# Mutating a minibinder against a Rhodobacterales glyoxalase

The surface this binder covered, on a glyoxalase from Rhodobacterales, was a stretch of β-strands with loops along its edges, where exposed aromatic and aliphatic side chains lay among polar ones. The binder was a 71-residue miniprotein with three helices.

Target sequence: MLIAATKYSDCEAALTFLRDVLGLSEHNVFRGEAGAIQHAQLRLGTGIFMFGPDTQQGDFGQFMISPADTGGRATVSLYAVMADVSGCFARVRDAGTEILLPLTAQDHGGSAFTCRDPGGHVWTVGDYDPQS

Starting binder: SKERERQFHALFIQQYAFPGGHAADIQDENGLLDEAAARAQFKKNGLSFDEFFAMQRSLFEIIVEAERAAS

Structure prediction before any mutation:
Amino acid sequence: MLIAATKYSDCEAALTFLRDVLGLSEHNVFRGEAGAIQHAQLRLGTGIFMFGPDTQQGDFGQFMISPADTGGRATVSLYAVMADVSGCFARVRDAGTEILLPLTAQDHGGSAFTCRDPGGHVWTVGDYDPQS
Amino acid sequence: SKERERQFHALFIQQYAFPGGHAADIQDENGLLDEAAARAQFKKNGLSFDEFFAMQRSLFEIIVEAERAAS
């Protein structure tokens, strides 16, 4: 089991996109006194994706940066396995999301597309499950 | 075990709970959660220790279940 963790400059935009557009399930959202997101946990199947604000600097946060602060490139991408890739693509397109690679058929069957989320992180959504 | 869970909480609080997370502020000499110290840090930052602790416990349970299923 792997759990991904990253940073966003706008955690509310990230939460809205990942939950409502990509379709990840909300597990926990921890907010401060002003209602600002301090930590969020989303699920997809058995996978967990966590995030928090890119202003967290302590012993760990000092090594973390969001793509907005790197000139727009990411060093890691996420592959989200979903049964309804075309439905997800329609939501992603209708939200005005930046499409990096369009919805295409894959050599092994099935389909996939690649997009950039509001924080600049790269997501591929596909129906190929390498564990099935 | 209780020791492993305390270590998990110490790690996640230090890394994810608040802007200036430092291990020295919330851990005992063995790297386990010092609950009194952690509660003081949450209060200082205007955050709910009980809310964050409950959230991280549910995550810890998912991790333990995934390990059990894989063994």

Every structure here was predicted, and every effect came from comparing computed interfaces rather than from measurement.

At the start, binder helix 1 and the following loop lay against target M50, D59 and F60. Binder F42, L47, E51 and F52 gathered around target F30, and the rest of helix 3 ran past target H27 and Q41 toward the target's N-terminus. Each variant was made from the baseline, meaning the best design up to that point.

## Q15K

Q15K yielded a binder predicted to grip the target about as firmly as the starting design, which remained the baseline. Glutamine and lysine at this helix 1 position both rested against target F60, presumably through their methylene groups, so the added charge made little difference.

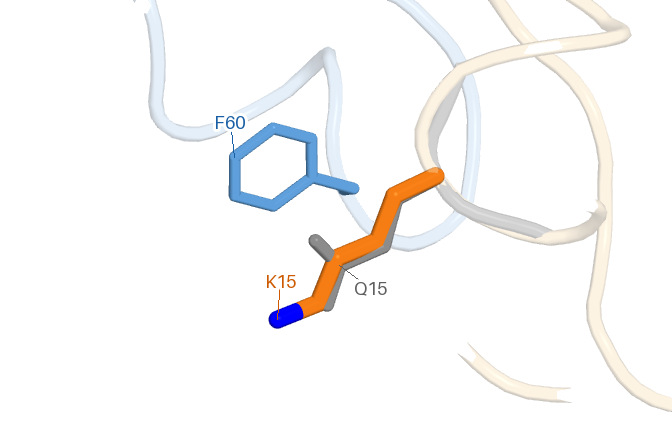
Q15K beside target F60, with the old side chain in gray, the new one in orange and the target in blue. Dashes in these pictures mark polar contacts in a single prediction; some don't hold up in repeat predictions, and the text doesn't count them.

## Y16F/I62E

Y16F/I62E was likely a setback and was dropped. On helix 1, F16 kept the tyrosine's contacts with target A5, H39 and M50 but lost F60. On helix 3, E62 still touched target H27 and added a salt bridge to R43, while binder S58 lost its hydrogen bond to target N28. Either mutation could have been responsible.

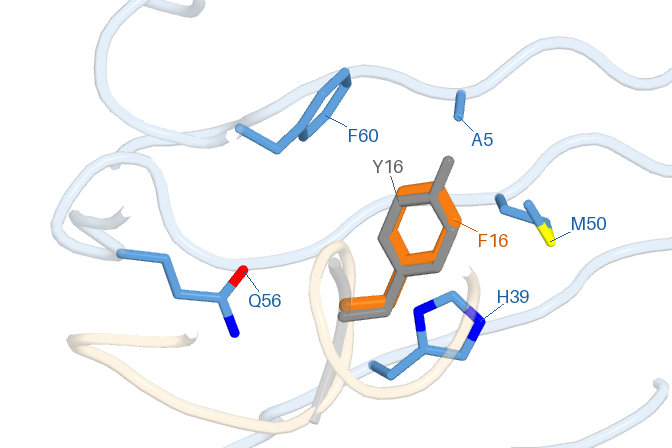
Y16F among target A5, H39, M50, Q56 and F60.

## I62D

In the I62D variant, predicted recognition of the target was poorer. Isoleucine had leaned on target H27, whereas the aspartate variant could not be placed reliably. A short, charged side chain was probably a poor substitute for that nonpolar contact, even with target R43 nearby.

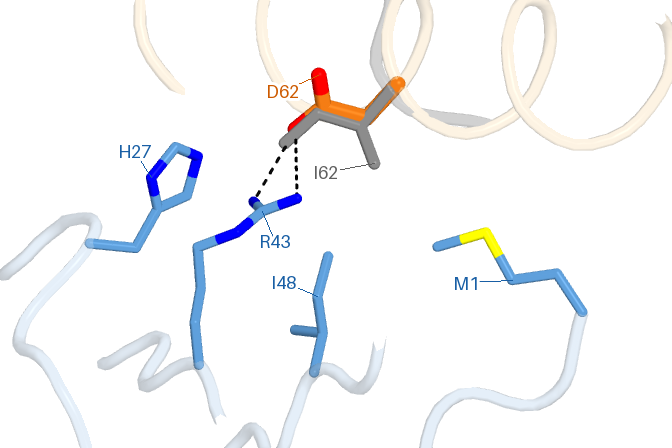
I62D with target M1, H27, R43 and I48.

## Q15L

The binder carrying Q15L matched the baseline in modelled binding and was not kept. Leucine lay against target F60 as glutamine had, and neighbouring binder Q14 picked up a hydrogen bond to target D59. A greasier side chain here apparently added little.

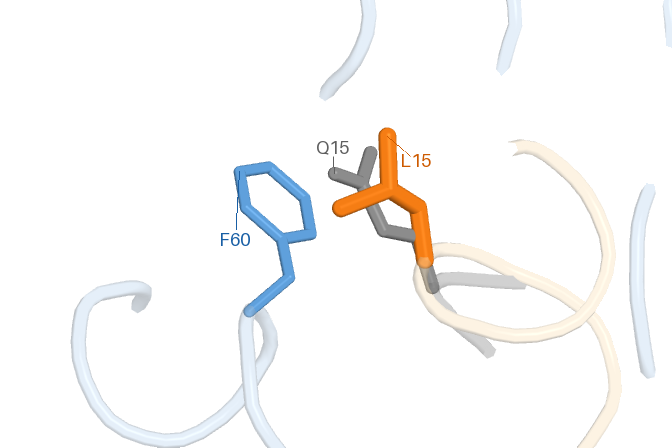
Q15L next to target F60.

## Q15H/L59A

Next came Q15H/L59A, which diminished predicted binding. Binder Q15 had touched target F60, and L59 on helix 3 had covered target Q41 and I48. Alanine may have left a gap there, but the variant had no trustworthy pose, and the histidine's share could not be separated.

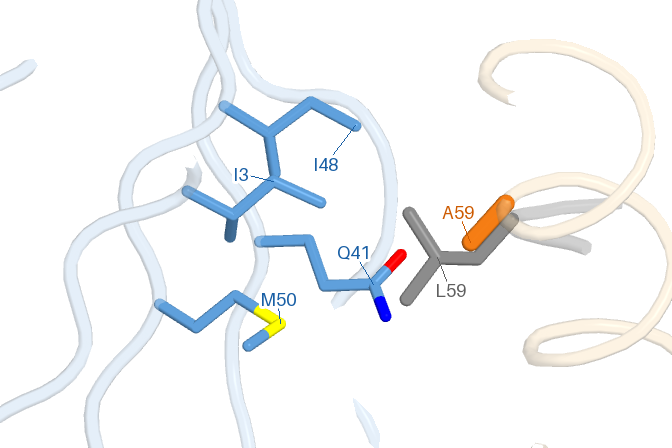
L59A facing target I3, Q41, I48 and M50.

## F52N

F52N gave a binder expected to hold the target far less firmly than the baseline. The helix 3 phenylalanine had nestled against target F30 and H39, and without it no dependable arrangement emerged. Asparagine is small and polar, and presumably could not replace the broad contact between rings.

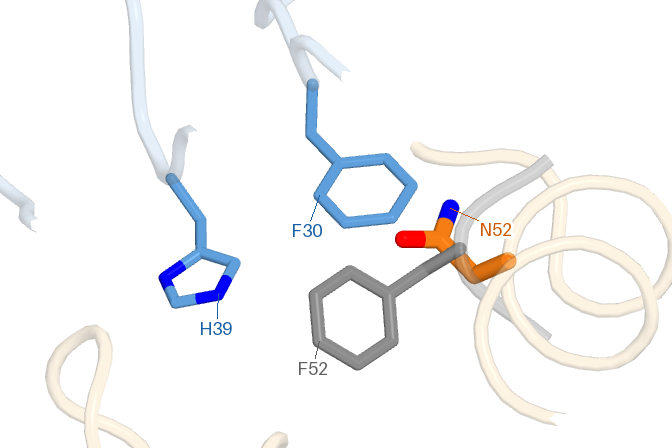
F52N opposite target F30 and H39.

## M55W

M55W was predicted to be a step backward. Methionine, one helical turn beyond binder F52, had fitted among target N28, F30, H39 and Q41. The tryptophan variant's placement was uncertain, but a rigid indole may have been too bulky for a site that a flexible chain could follow.

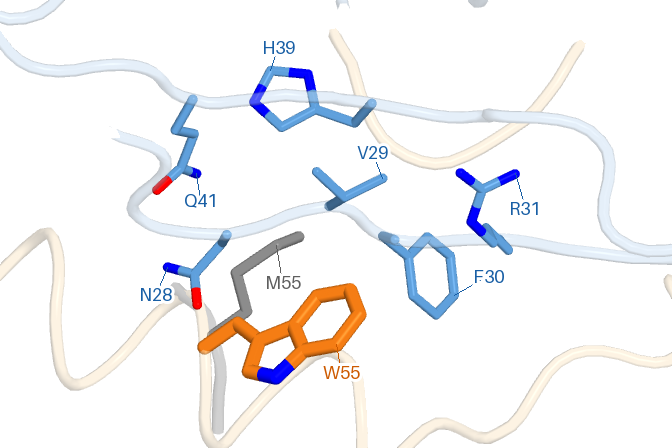
M55W with target N28, V29, F30, R31, H39 and Q41.

## F18M

With F18M, computed recognition of the target was better, and this variant became the baseline. The helix 1 phenylalanine had only grazed target Q56. Methionine instead settled against target A5, M50 and F60, with a backbone hydrogen bond to K7.

The surrounding contacts shifted too. Binder Q15 left target F60 for M50 and a hydrogen bond to H39, while binder A17 took up F60. Binder F12 and Y16 lost target M50 and A5, respectively. The gain therefore seemed to involve a reseating of helix 1.

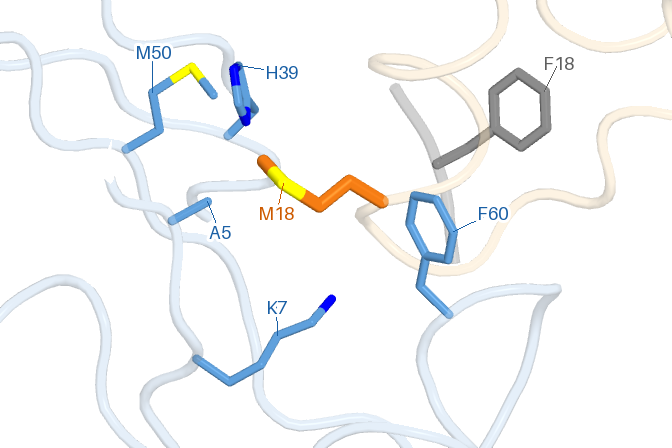
F18M near target A5, K7, H39, M50 and F60, with the old binder superposed on the new pose.

## M55R

Carrying M55R, the binder fell far short of the new baseline in predicted binding. M55 had lain along target N28, V29 and F30, with a backbone hydrogen bond to N28. The arginine variant found no convincing position, plausibly because of its bulk and the cost of burying a charge.

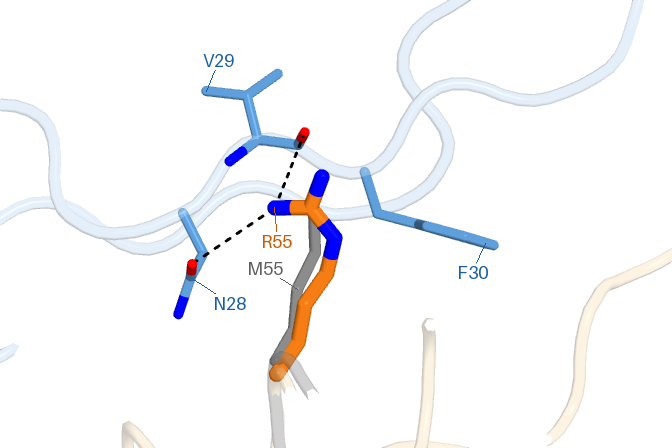
M55R alongside target N28, V29 and F30.

## L59F

L59F left modelled binding essentially unaffected, and the baseline stood. Phenylalanine retained the leucine's contacts with target Q41 and I48 and also reached I3 and M50. However, binder A17 came away from target F60, and binder F52 from target H39, which may have cancelled the local gain.

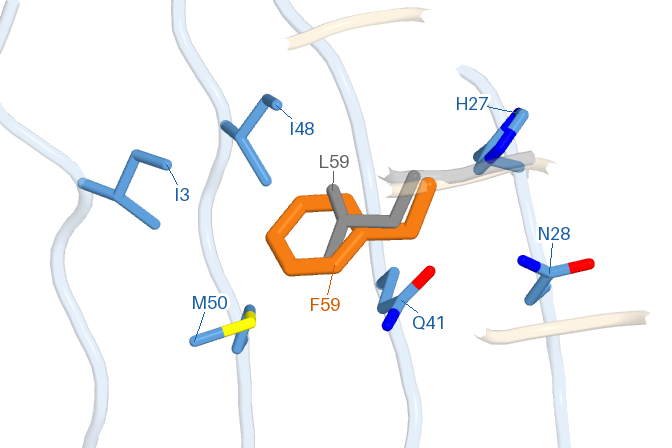
L59F among target I3, H27, N28, Q41, I48 and M50.

## M55Y

M55Y produced a binder predicted to grip less firmly than the baseline. Tyrosine covered target N28, V29 and F30 as methionine had, extended to H39 and Q41, and made hydrogen bonds along that second strand. Meanwhile, binder F42 lost target F30, binder F52 lost target H39, and binder Q56 lost a hydrogen bond to target Q41. The larger ring seemed to gain its contacts at its neighbours' expense.

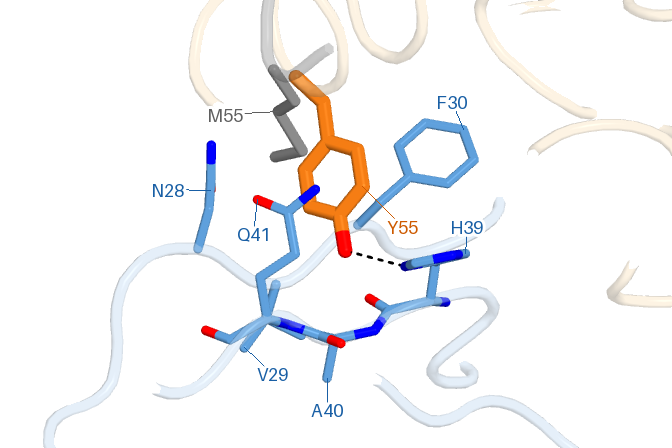
M55Y against target N28, V29, F30, H39, A40 and Q41.

## P19M

P19M was likely a large improvement, and it joined F18M in the baseline. Proline, at the end of helix 1, had scarcely reached target Q38 and T55, whereas methionine lay against F30 and Q38. Binder L47 also gained target Q38, and binder G46 formed a backbone-to-backbone hydrogen bond with target E33, although binder M18 lost target A5.

The longer nonpolar chain probably helped enclose target F30. Removing proline's backbone constraint may also have contributed.

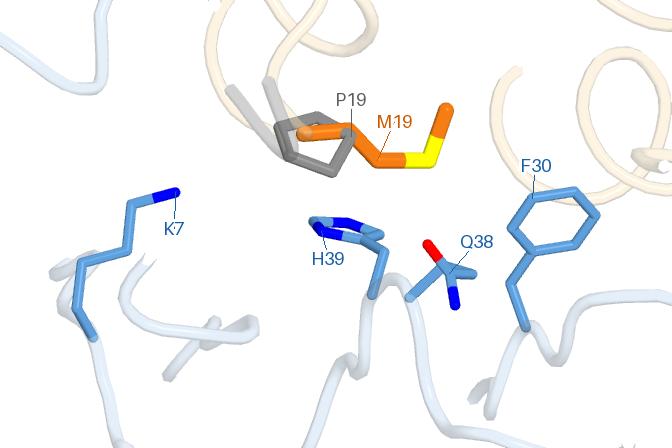
P19M with target K7, F30, Q38 and H39.

## I62L

In the I62L variant, predicted recognition was intact but no better, so isoleucine stayed. Both isomers touched target H27, R43 and I48, suggesting that nonpolar bulk mattered more here than where the chain branched.

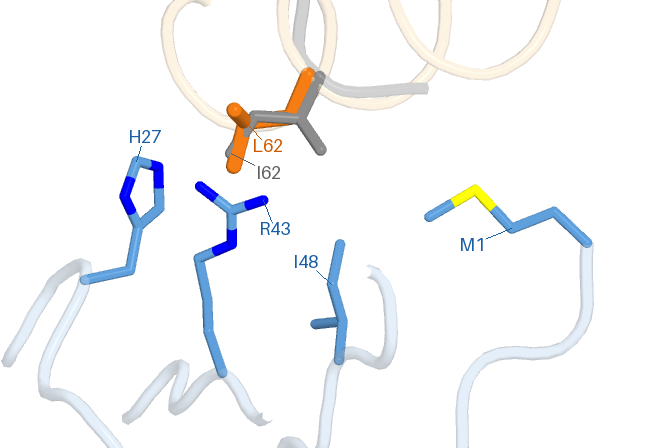
I62L beside target M1, H27, R43 and I48.

## I62E/I63M

The binder bearing I62E/I63M greatly underperformed the baseline in computed binding. E62 formed a salt bridge with target R43 but gave up the isoleucine's packing against H27, R43 and I48, and binder S58 again lost its hydrogen bond to target N28. Binder M63 kept target I3 and added M1. Neither mutation was isolated, though the result fitted the earlier setbacks with an acid at position 62.

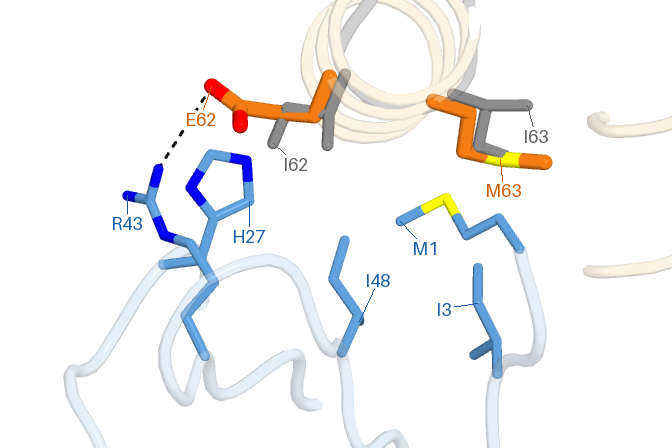
I62E/I63M with target M1, I3, H27, R43 and I48.

## H22K/L59F

H22K/L59F had no clear effect on predicted binding and was not retained. The binder's loop histidine had touched target G58 and hydrogen-bonded to D59, while lysine only brushed them. F59 again added target I3 and M50, and binder Q15 lost M50. Since L59F had been neutral on an earlier baseline, the histidine's contacts were probably dispensable.

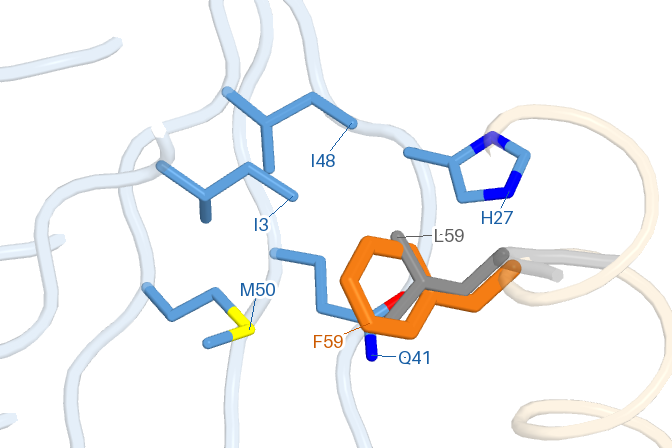
L59F near target I3, H27, Q41, I48 and M50.

## L59T

L59T yielded a binder expected to hold on about as firmly as the baseline, which stayed unchanged. Threonine exchanged the leucine's packing against target Q41 and I48 for hydrogen bonds to H27 and Q41. This mixed patch apparently accepted either kind of partner.

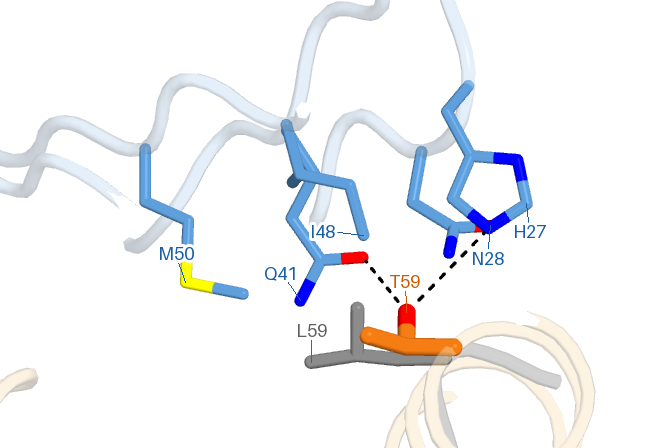
L59T facing target H27, N28, Q41, I48 and M50.

## M18F/A24K

M18F/A24K was a predicted improvement and became the baseline. M18 had touched target F60. The restored phenylalanine kept that contact and the backbone hydrogen bond to K7, and also pressed against target A5, T6, K7, H39 and F51. Binder position 24, in the loop, made no persistent target contact as either alanine or lysine.

The contacts pointed toward F18, but no variant separated the two mutations. This same residue had hardly met the target at the start, so P19M may have allowed the ring to sit differently.

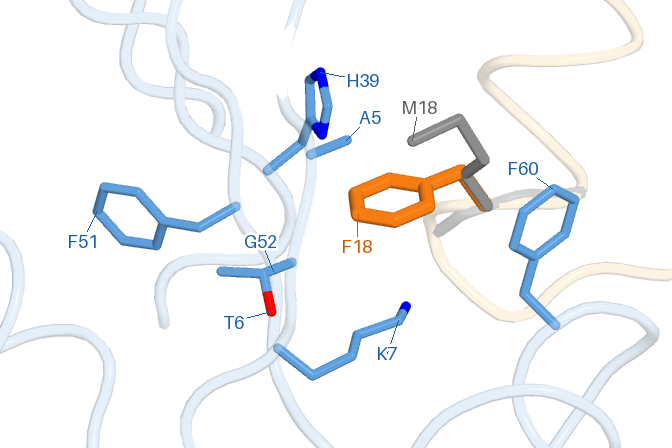
M18F among target A5, T6, K7, H39, F51, G52 and F60.

## The resulting design: P19M/A24K

This last variant was the best overall, with predicted binding far better than the start. Because position 18 had returned to phenylalanine, its only net mutations were P19M/A24K.

Final binder: SKERERQFHALFIQQYAFMGGHAKDIQDENGLLDEAAARAQFKKNGLSFDEFFAMQRSLFEIIVEAERAAS

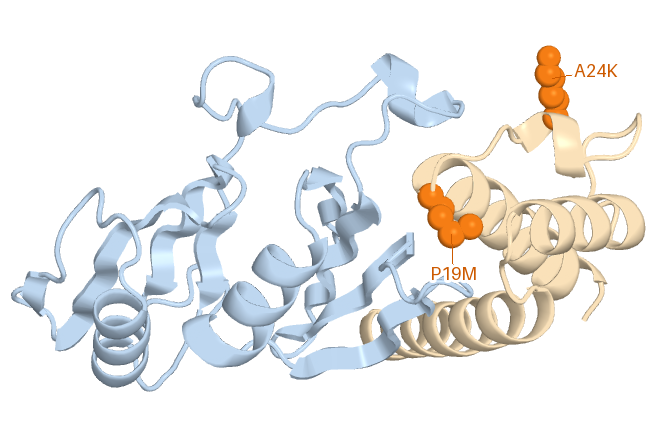
The whole final complex, with the target pale blue, the binder pale orange and the side chains changed by P19M/A24K as orange spheres.

## What this target wants from a binder

The predictions favored nonpolar side chains around target F30 and H39: an aromatic ring at binder position 52 and flexible methionines at 19 and 55, supported by binder F42 and L47. They also favored a hydrophobic residue at 18 reaching toward target K7 and F60, with the choice between methionine and phenylalanine depending on the surrounding sequence. At 62, isoleucine and leucine both suited target H27, R43 and I48. Hydrogen bonds bordered these contacts, from the binder's 20–23 loop to target G58 and D59 and from binder S58 to target H27 and N28.

Binder positions 15 and 59 were more permissive. Position 15 accepted lysine or leucine in the starting design, and 59 accepted phenylalanine or threonine, although Q15H/L59A fared worse. The predictions argued against a small polar residue at 52, arginine or a bulky ring at 55, and an acid at 62, even one that formed a salt bridge.